Designing a minibinder for a bacterial CYTH domain

The chemical problem at this site is how to cover a surface that mixes grease with charge. The target, a bacterial CYTH domain-containing protein, offers β-strands on which nonpolar residues such as Val39, Leu50, Val52 and Val67 lie among charged ones such as Lys33, Arg54 and Arg69. Its N-terminus and a helix border the site.

Target sequence: MPLEIERKFLLEAFEPPETAVRQHIEQGYIAIKDDGTEVRLRRIGGSCVLGVKRKASGAGSPVRIEVERELGEQEFTELWPATEGARLVKERYTFDASGVTVYADVYQGELAGLRTVEVEFGSEAEAAAFSAPEWFGAEITGVKAYKNQTLATGGLPNS

The starting binder is a helical protein of 64 residues: GRRRFNWALAEILKNPEKLRRYAESFDDPEDIRQLIMAAIIYDVLGDDDAERVLEILGLRVVRR

Backbone model:
Amino acid sequence: MPLEIERKFLLEAFEPPETAVRQHIEQGYIAIKDDGTEVRLRRIGGSCVLGVKRKASGAGSPVRIEVERELGEQEFTELWPATEGARLVKERYTFDASGVTVYADVYQGELAGLRTVEVEFGSEAEAAAFSAPEWFGAEITGVKAYKNQTLATGGLPNS
Amino acid sequence: GRRRFNWALAEILKNPEKLRRYAESFDDPEDIRQLIMAAIIYDVLGDDDAERVLEILGLRVVRR
């Protein structure tokens, strides 16, 4: 199923649990449209991936269409130069908390100091019913300044 | 290879329930995923750049 349903939050402070799986992510954007539709490359844990994302509807829904394809090293190498000027690096910690799988991202480099958390849902009803735990910060779902594509091209908001 | 863009798919991509039903009609889920990926690549990059990217990936989209 190519649909992605998620909510995203800032993290003020973060100590990963011992159960967290840590993965290094290098990510870059080949192209970004004004409506936020994107083509991106990602290296995560030794895997190379091309992904595309777009809004699934015109409403301010958390639903996105996302399709990913694994790449060989040569495909990645041929495409990666197209991402120059639109890249970011982060560490992702994946763990279960409060009945959901949590993806906590700790950004690096020019984005150092930014931490976010994402939760993915199987349905819009589950997303709407989710109550964020107290250690989640402000919700930034759909806030353009905190989209990875904006961060990769323009840096931290108000920087 | 494919030579025509499927404009019907572009309309289905705007509606999550239509997309879900369309995806469920395929025997191999990879086929619909590749079509959706190609459609989005064409939408973002335009024809010439999209064809270059799809060539690197070993994919082509049929245009109508």
């Amino acid at each position: 199923m190519p649909l992605e349903i998620e909510r995203k939050f800032l993290l003020e402070a973060f100590e990963p649990p011992e159960t967290a799986v840590r993965q290094h992510i290098e990510q870059g954007y080949i192209a970004i449209k004004d409506d936020g539709t994107e083509v991106r490359l990602r290296r995560i844990g030794g895997s190379c991936v091309l992904g595309v994302k777009r809004k699934a509807s015109g409403a301010g829904s958390p639903v996105r269409i996302e399709v990913e394809r694994e790449l060989g090293e040569q495909e990645f190498t041929e495409l990666w130069p197209a991402t120059e000027g639109a890249r970011l690096v982060k560490e992702r910690y994946t763990f279960d908390a409060s009945g959901v799988t949590v993806y906590a991202d700790v950004y690096q480099g020019e984005l150092a100091g930014l931490r976010t958390v994402e939760v993915e849902f199987g349905s819009e009803a589950e997303a709407a019913a989710f109550s964020a735990p107290e250690w989640f910060g402000a919700e930034i779902t759909g806030v353009k300044a905190y989209k990875n594509q904006t961060l990769a091209t323009g840096g931290l908001p108000n920087s | 290879g494919r030579r025509r863009f499927n404009w019907a798919l572009a309309e289905i991509l705007k509606n999550p329930e239509k997309l879900r039903r369309y995806a469920e009609s395929f025997d191999d889920p990879e086929d619909i995923r590749q079509l959706i990926m190609a459609a989005i690549i064409y939408d973002v990059l335009g024809d010439d750049d999209a064809e270059r990217v799809l060539e690197i990936l070993g994919l082509r989209v049929v245009r109508r």

All structures and outcomes here are computed, and none is measured in an experiment. Each trial makes one or more substitutions in the parent, the best design so far, and is compared with it.

Trial 1. What happens with lysine in place of the binder's Arg33? This arginine, on helix 3, rests against target Val67 and hydrogen-bonds to the backbone of target Glu68. Prediction: Binding is about the same, and the parent stays. Lysine keeps the Val67 contact without the hydrogen bond, which suggests that the bond contributes little.

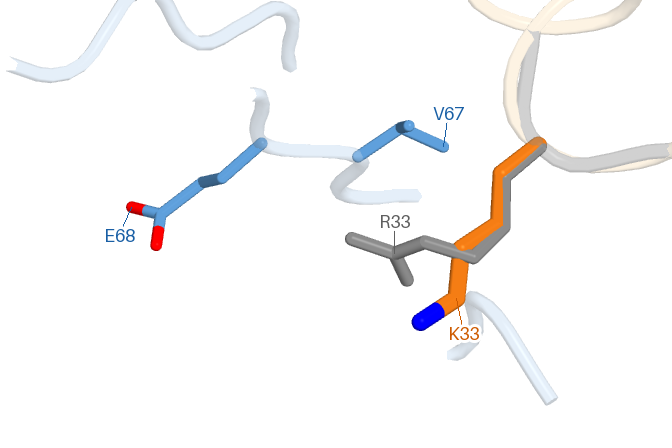
Lysine in place of binder Arg33 near target Val67 and Glu68, with the old side chain gray, the new one orange and target residues blue. Here and below, any dashes link polar atoms that lie close in one sampled model; some don't hold up in repeat predictions, and the text doesn't count them.

Trial 2. What about glutamate in place of Arg33, reversing the charge beside target Val67 and Glu68? Prediction: The variant is predicted to bind more tightly and becomes the parent. Like lysine, glutamate touches Val67 and lacks the backbone hydrogen bond, so contacts alone do not explain the gain. A negative charge may suit the wider surroundings better, although no new salt bridge appears.

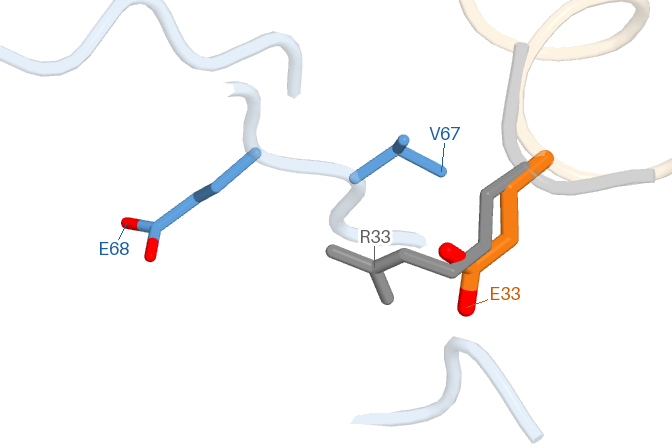
Glutamate in place of binder Arg33, with target Val67 and Glu68.

Trial 3. How does the binder fare with leucine in place of Val44? This helix 3 valine nestles among target Ala31, Lys33, Thr37 and Val39. Prediction: The substitution is expected to hurt and is dropped. The variant has no reliable placement on the target. Leucine is also nonpolar, but it reaches farther and branches differently, so it may fit this spot poorly.

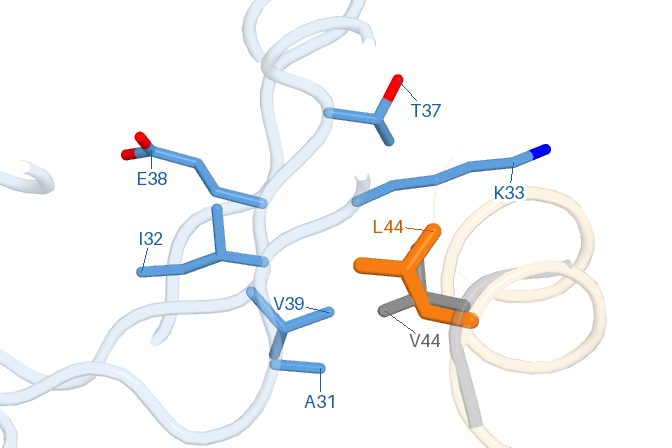
Leucine in place of binder Val44, with target Ala31, Lys33, Thr37 and Val39 among the residues drawn.

Trial 4. What follows from alanine in place of Met37? From the middle of helix 3, the methionine spreads across target Leu50, Val52, Val67, Glu68 and Arg69. Prediction: The variant is predicted to bind much more weakly, and Met37 stays. No dependable arrangement of the complex emerges. A methyl group probably leaves bare the nonpolar patch that the long, flexible methionine covers.

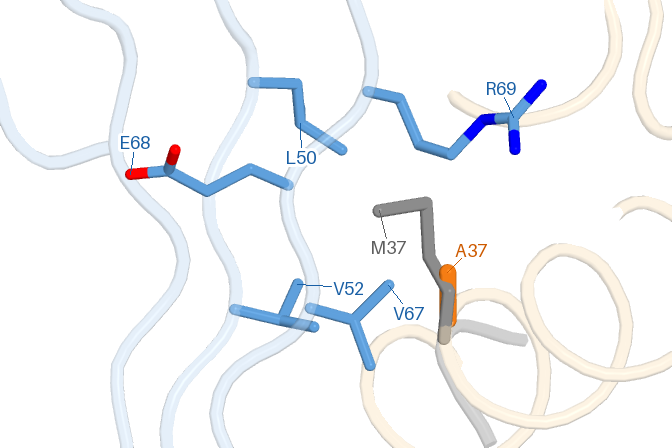
Alanine in place of binder Met37, with target Leu50, Val52, Val67, Glu68 and Arg69.

Trial 5. What does arginine in place of Leu45 do? The leucine, on binder helix 3, touches target Ala31. Prediction: The predicted effect is strongly negative, so the parent is retained. Where the variant sits is uncertain. Arginine may put a charge where water cannot easily reach it, or disturb the binder's own packing.

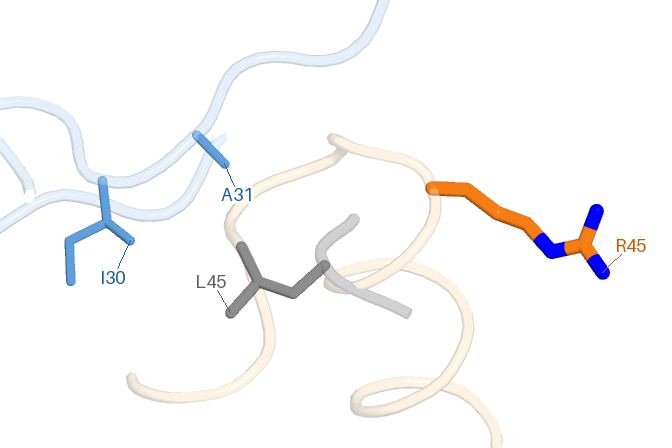
Arginine in place of binder Leu45 near target Ile30 and Ala31, with the variant laid onto the parent's pose.

Trial 6. How does asparagine in place of Pro16 affect binding? The proline belongs to binder helix 2 and leans on target Ala56. Prediction: This variant is predicted to bind more weakly and is set aside. Its position on the target is unresolved. Proline supplies both a nonpolar ring and a constrained backbone, and the more flexible, polar asparagine may miss either quality.

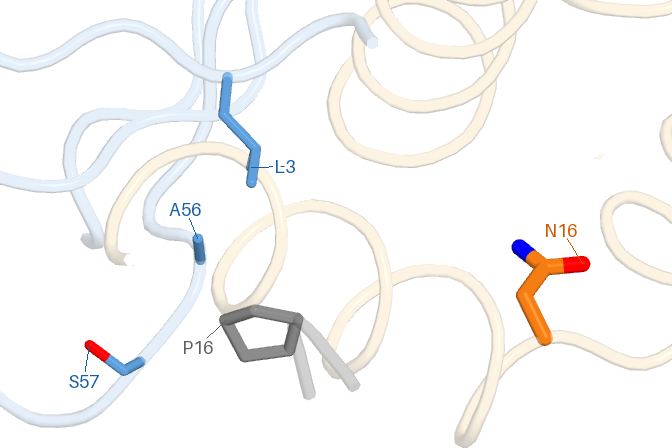
Asparagine in place of binder Pro16 near target Leu3, Ala56 and Ser57, with the variant laid onto the parent's pose.

Trial 7. What comes of proline in place of Ile40? This isoleucine lies within binder helix 3, against target Val52 and Arg54. Prediction: The substitution is expected to hurt badly, and Ile40 is kept. The complex cannot be modelled with confidence. Proline lacks the amide hydrogen needed in the middle of a helix, so it probably distorts the main contact helix while also removing nonpolar bulk.

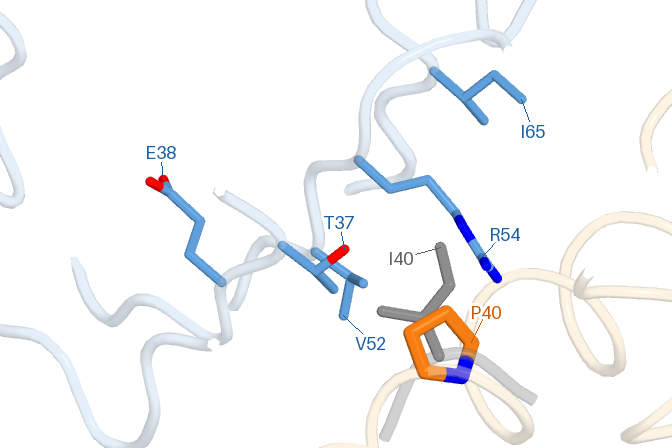
Proline in place of binder Ile40, with target Val52, Arg54 and neighboring residues.

Trial 8. What is the joint effect of isoleucine in place of Leu13, methionine in place of Ile40 and arginine in place of Leu57? Binder Leu13, on helix 1, meets target Arg54 and Ile65, while Ile40 meets Val52 and Arg54. Leu57, on helix 4, touches target Leu50 and Leu71, and its backbone hydrogen-bonds to Arg69. Prediction: Much weaker binding is predicted, and none of the substitutions is kept. No trustworthy placement results. A charge among the target's leucines is a plausible liability, but the trial cannot separate it from the other changes.

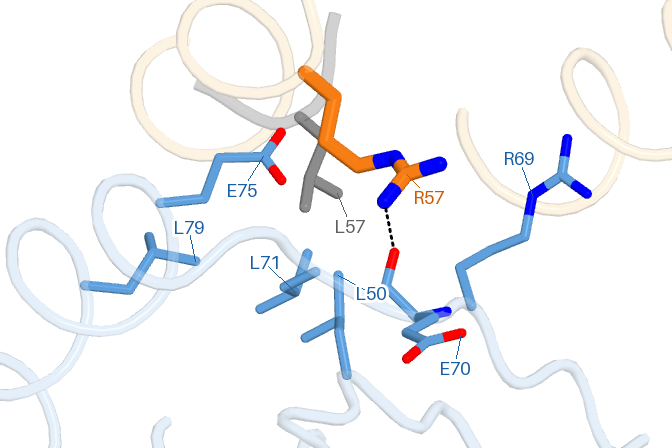
Arginine in place of binder Leu57, with target Leu50, Arg69, Leu71 and nearby residues.

Trial 9. What happens with valine in place of Asp43? This aspartate on binder helix 3 lies against target Lys33 and forms a salt bridge with it. Prediction: The predicted effect is large and negative, so Asp43 remains. The variant finds no well-defined position. Valine cannot pair with the lysine's charge and is not a strong helix former, and either shortcoming could contribute.

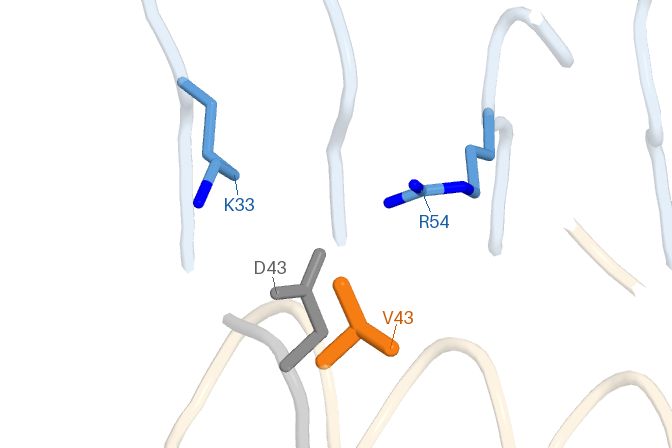
Valine in place of binder Asp43, with target Lys33 and Arg54.

Trial 10. How does the design respond to aspartate in place of Leu57? The leucine's side chain meets target Leu50 and Leu71, and its backbone bonds to Arg69. Prediction: The variant is predicted to bind far more weakly and is discarded. Its docking is uncertain. Although target Arg69 offers an opposite charge nearby, this position seems to need nonpolar contact, and burying a carboxylate beside leucines is likely to be costly.

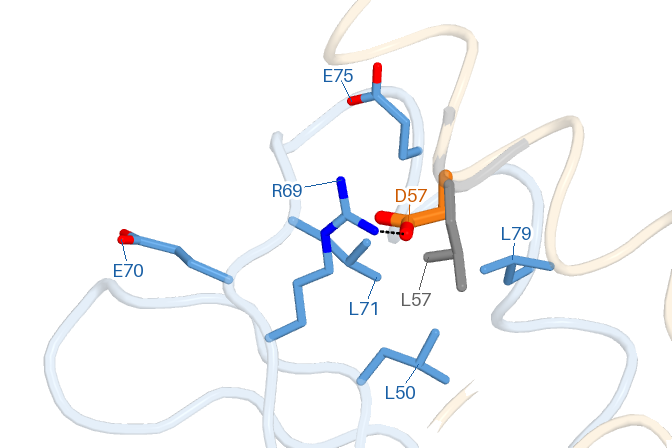
Aspartate in place of binder Leu57, with target Leu50, Arg69, Leu71 and nearby residues.

Trial 11. What does arginine in place of Ala8 do? This alanine on binder helix 1 has no lasting contact with the target. Prediction: Binding is essentially unchanged, and the parent stays. Arginine makes no lasting contact either, so the position probably tolerates the added size and charge because it lies away from the interface.

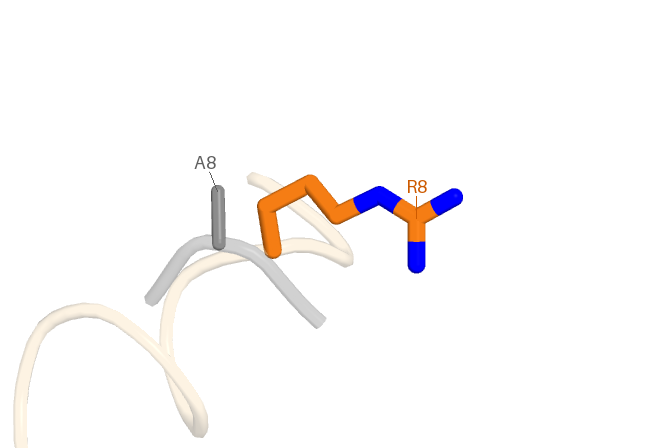
Arginine in place of binder Ala8, with no target residue close enough to be drawn.

Trial 12. What results from glycine in place of Leu13, valine in place of Arg20 and tyrosine in place of Val44? Binder Leu13 touches target Arg54 and Ile65, and Arg20, on helix 2, touches target Met1. Val44 sits among target Ala31, Lys33, Thr37 and Val39. Prediction: The combination is expected to hurt greatly and is dropped. No convincing complex emerges. Tyrosine may crowd the site, as leucine may in trial 3, and glycine may loosen helix 1, but the blame cannot be assigned to any one substitution.

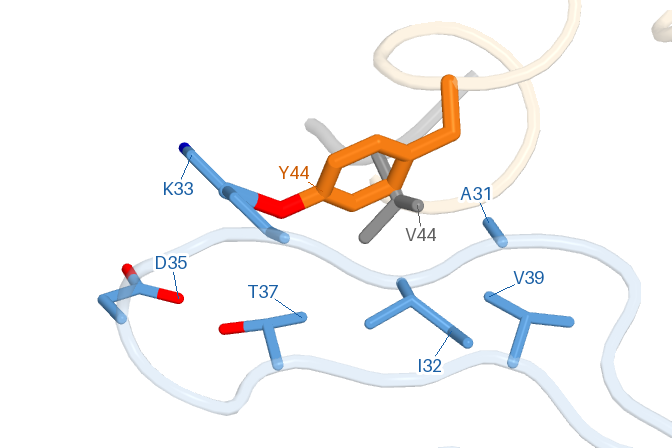
Tyrosine in place of binder Val44, with target Ala31, Lys33, Thr37 and Val39 among the residues drawn.

Trial 13. What about isoleucine in place of Leu57, the residue that touches target Leu50 and Leu71 and bonds through its backbone to Arg69? Prediction: The substitution is expected to help, and the variant becomes the parent. Isoleucine keeps the backbone hydrogen bond and lies against Arg69 and Leu71. The next binder residue, Gly58, gains its own backbone hydrogen bond to Arg69. Unlike the charged replacements, isoleucine preserves the nonpolar character here, and its shape may settle the end of helix 4 more favorably against the arginine.

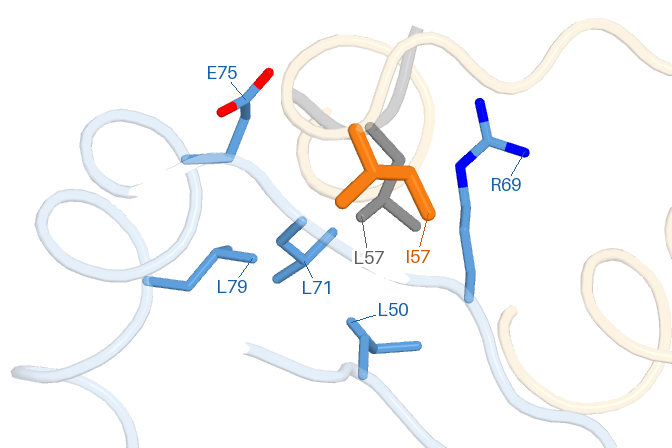
Isoleucine in place of binder Leu57, with target Leu50, Arg69, Leu71, Glu75 and Leu79.

Trial 14. What is the joint effect of proline in place of Arg20, glutamate in place of Asp31 and arginine in place of Glu55? Binder Arg20 touches target Met1, while Asp31 on helix 3 and Glu55 on helix 4 make no persistent target contact. Prediction: The variant is predicted to bind much more tightly, and all three substitutions pass into the new parent. Pro20 still touches Met1, and Glu31 and Arg55 remain out of steady contact. Binder Glu24 and Ile36 now also reach Met1, and the backbone of Pro16 hydrogen-bonds to target Arg54. Binder Leu19 loses target Ile65, and Leu59 loses Arg69. These shifts suggest that helix 2 settles differently near the target's N-terminus, though no single substitution can take the credit.

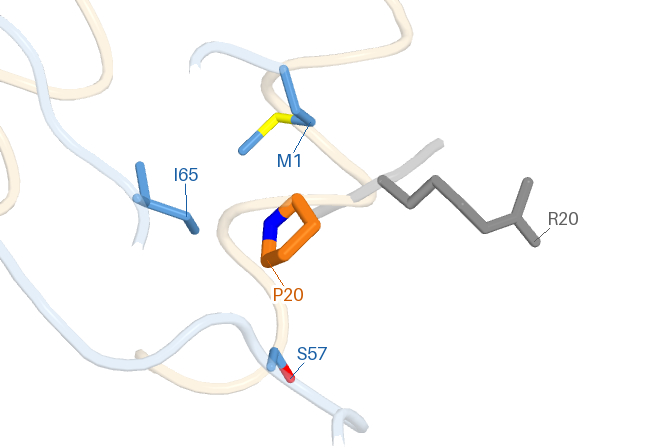
Proline in place of binder Arg20 near target Met1, Ser57 and Ile65, with the old binder laid onto the new pose.

Trial 15. How does the binder fare with tyrosine in place of Ala23? This helix 2 alanine only grazes target Met1. Prediction: The predicted effect is strongly negative, and Ala23 stays. Tyrosine does reach target Met1 and Pro2, while binder Leu13 gains contact with Arg54 and Ala56, and Leu19 with Pro2. However, the hydrogen bond from binder Pro16 to target Arg54 disappears, along with the contacts of Glu24 with Met1 and Glu33 with Val67. The bulky ring probably pushes the binder out of a more favorable arrangement.

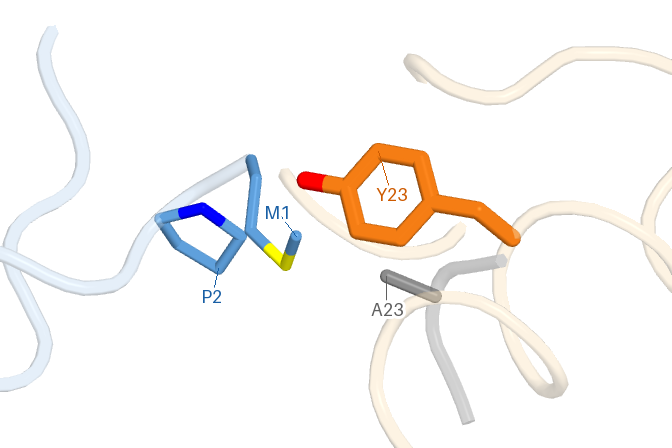
Tyrosine in place of binder Ala23 near target Met1 and Pro2, with the old binder laid onto the new pose.

Trial 16. What follows from lysine in place of Glu24, a residue of binder helix 2 that rests on target Met1? Prediction: There is no appreciable change, and the parent is retained. Lysine touches Met1 too. The contact presumably depends on the carbon portion that both side chains share, with the sign of the charge mattering little.

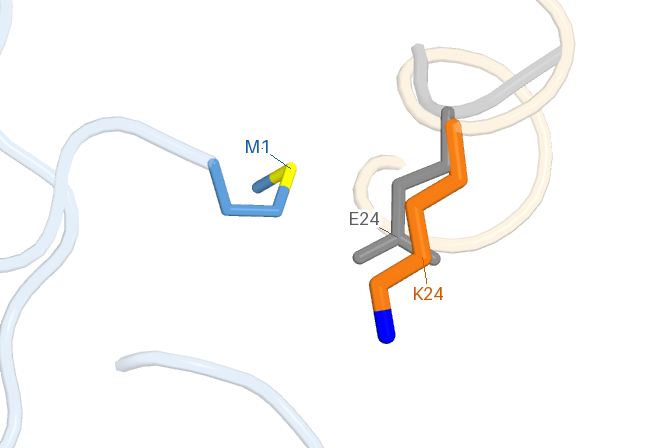
Lysine in place of binder Glu24, with target Met1.

Trial 17. What comes of arginine in place of Pro20, alanine in place of Val44 and asparagine in place of Gly58? Binder Pro20 touches target Met1, and Val44 meets target Ala31, Ile32, Lys33, Thr37 and Val39. Gly58, in a loop, bonds through its backbone to target Arg69. Prediction: Far weaker binding is predicted, and the parent stands. Arg20 has no steady target contact and Ala44 reaches only Lys33, although Asn58 keeps the backbone bond. Binder Pro16 loses its bond to Arg54, Glu24 loses Met1, and Ile36 loses Ile65. Binder Leu59 regains Arg69, while Asp43 comes close to the like charge of target Asp35. An underfilled site at position 44 and a shifted helix 2 are both plausible causes, but neither is tested alone.

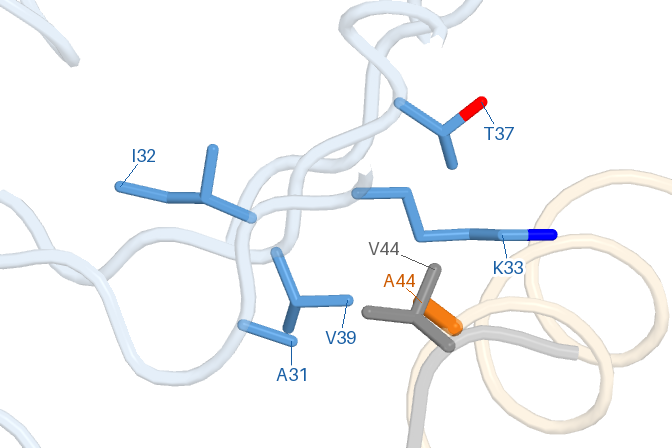
Alanine in place of binder Val44, with target Ala31, Ile32, Lys33, Thr37 and Val39.

The best design overall comes from trial 14 and carries Pro20, Glu31, Glu33, Arg55 and Ile57. Its interface is modelled with confidence, and it is predicted to bind much more tightly than the starting design.

Final sequence: GRRRFNWALAEILKNPEKLPRYAESFDDPEEIEQLIMAAIIYDVLGDDDAERVLRIIGLRVVRR

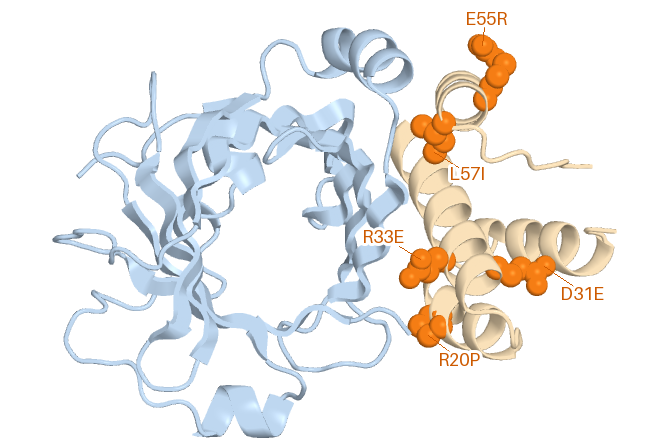
The final complex, with the target pale blue, the binder pale orange and the side chains that differ from the start shown as orange spheres.

What does this target want from a binder? The predictions favor an unbroken helix 3 that lays nonpolar side chains across the target's strands. Binder Met37 covers the patch around target Leu50, Val52 and Val67, flanked by Ile36, Ile40 and Ile41. Position 44 does best with a compact valine near target Ala31 and Val39, and position 45 prefers leucine to arginine. Acidic residues are favored at binder position 43, which pairs with target Lys33, and at position 33, where the reason is less clear.

At one edge, the predictions favor isoleucine at binder position 57, with its backbone and that of Gly58 bonded to target Arg69, while Ile56 meets the target's helix. At the other, they favor Pro16 by target Arg54 and a small residue at position 23. Pro20 beside target Met1 is supported only in combination with Glu31 and Arg55. Binder positions 8 and 24 tolerate a positive charge. The changes to avoid are proline in the middle of helix 3, shrinking Met37, removing the charge of Asp43, adding charge at 45 or 57, and adding bulk at 23 or 44.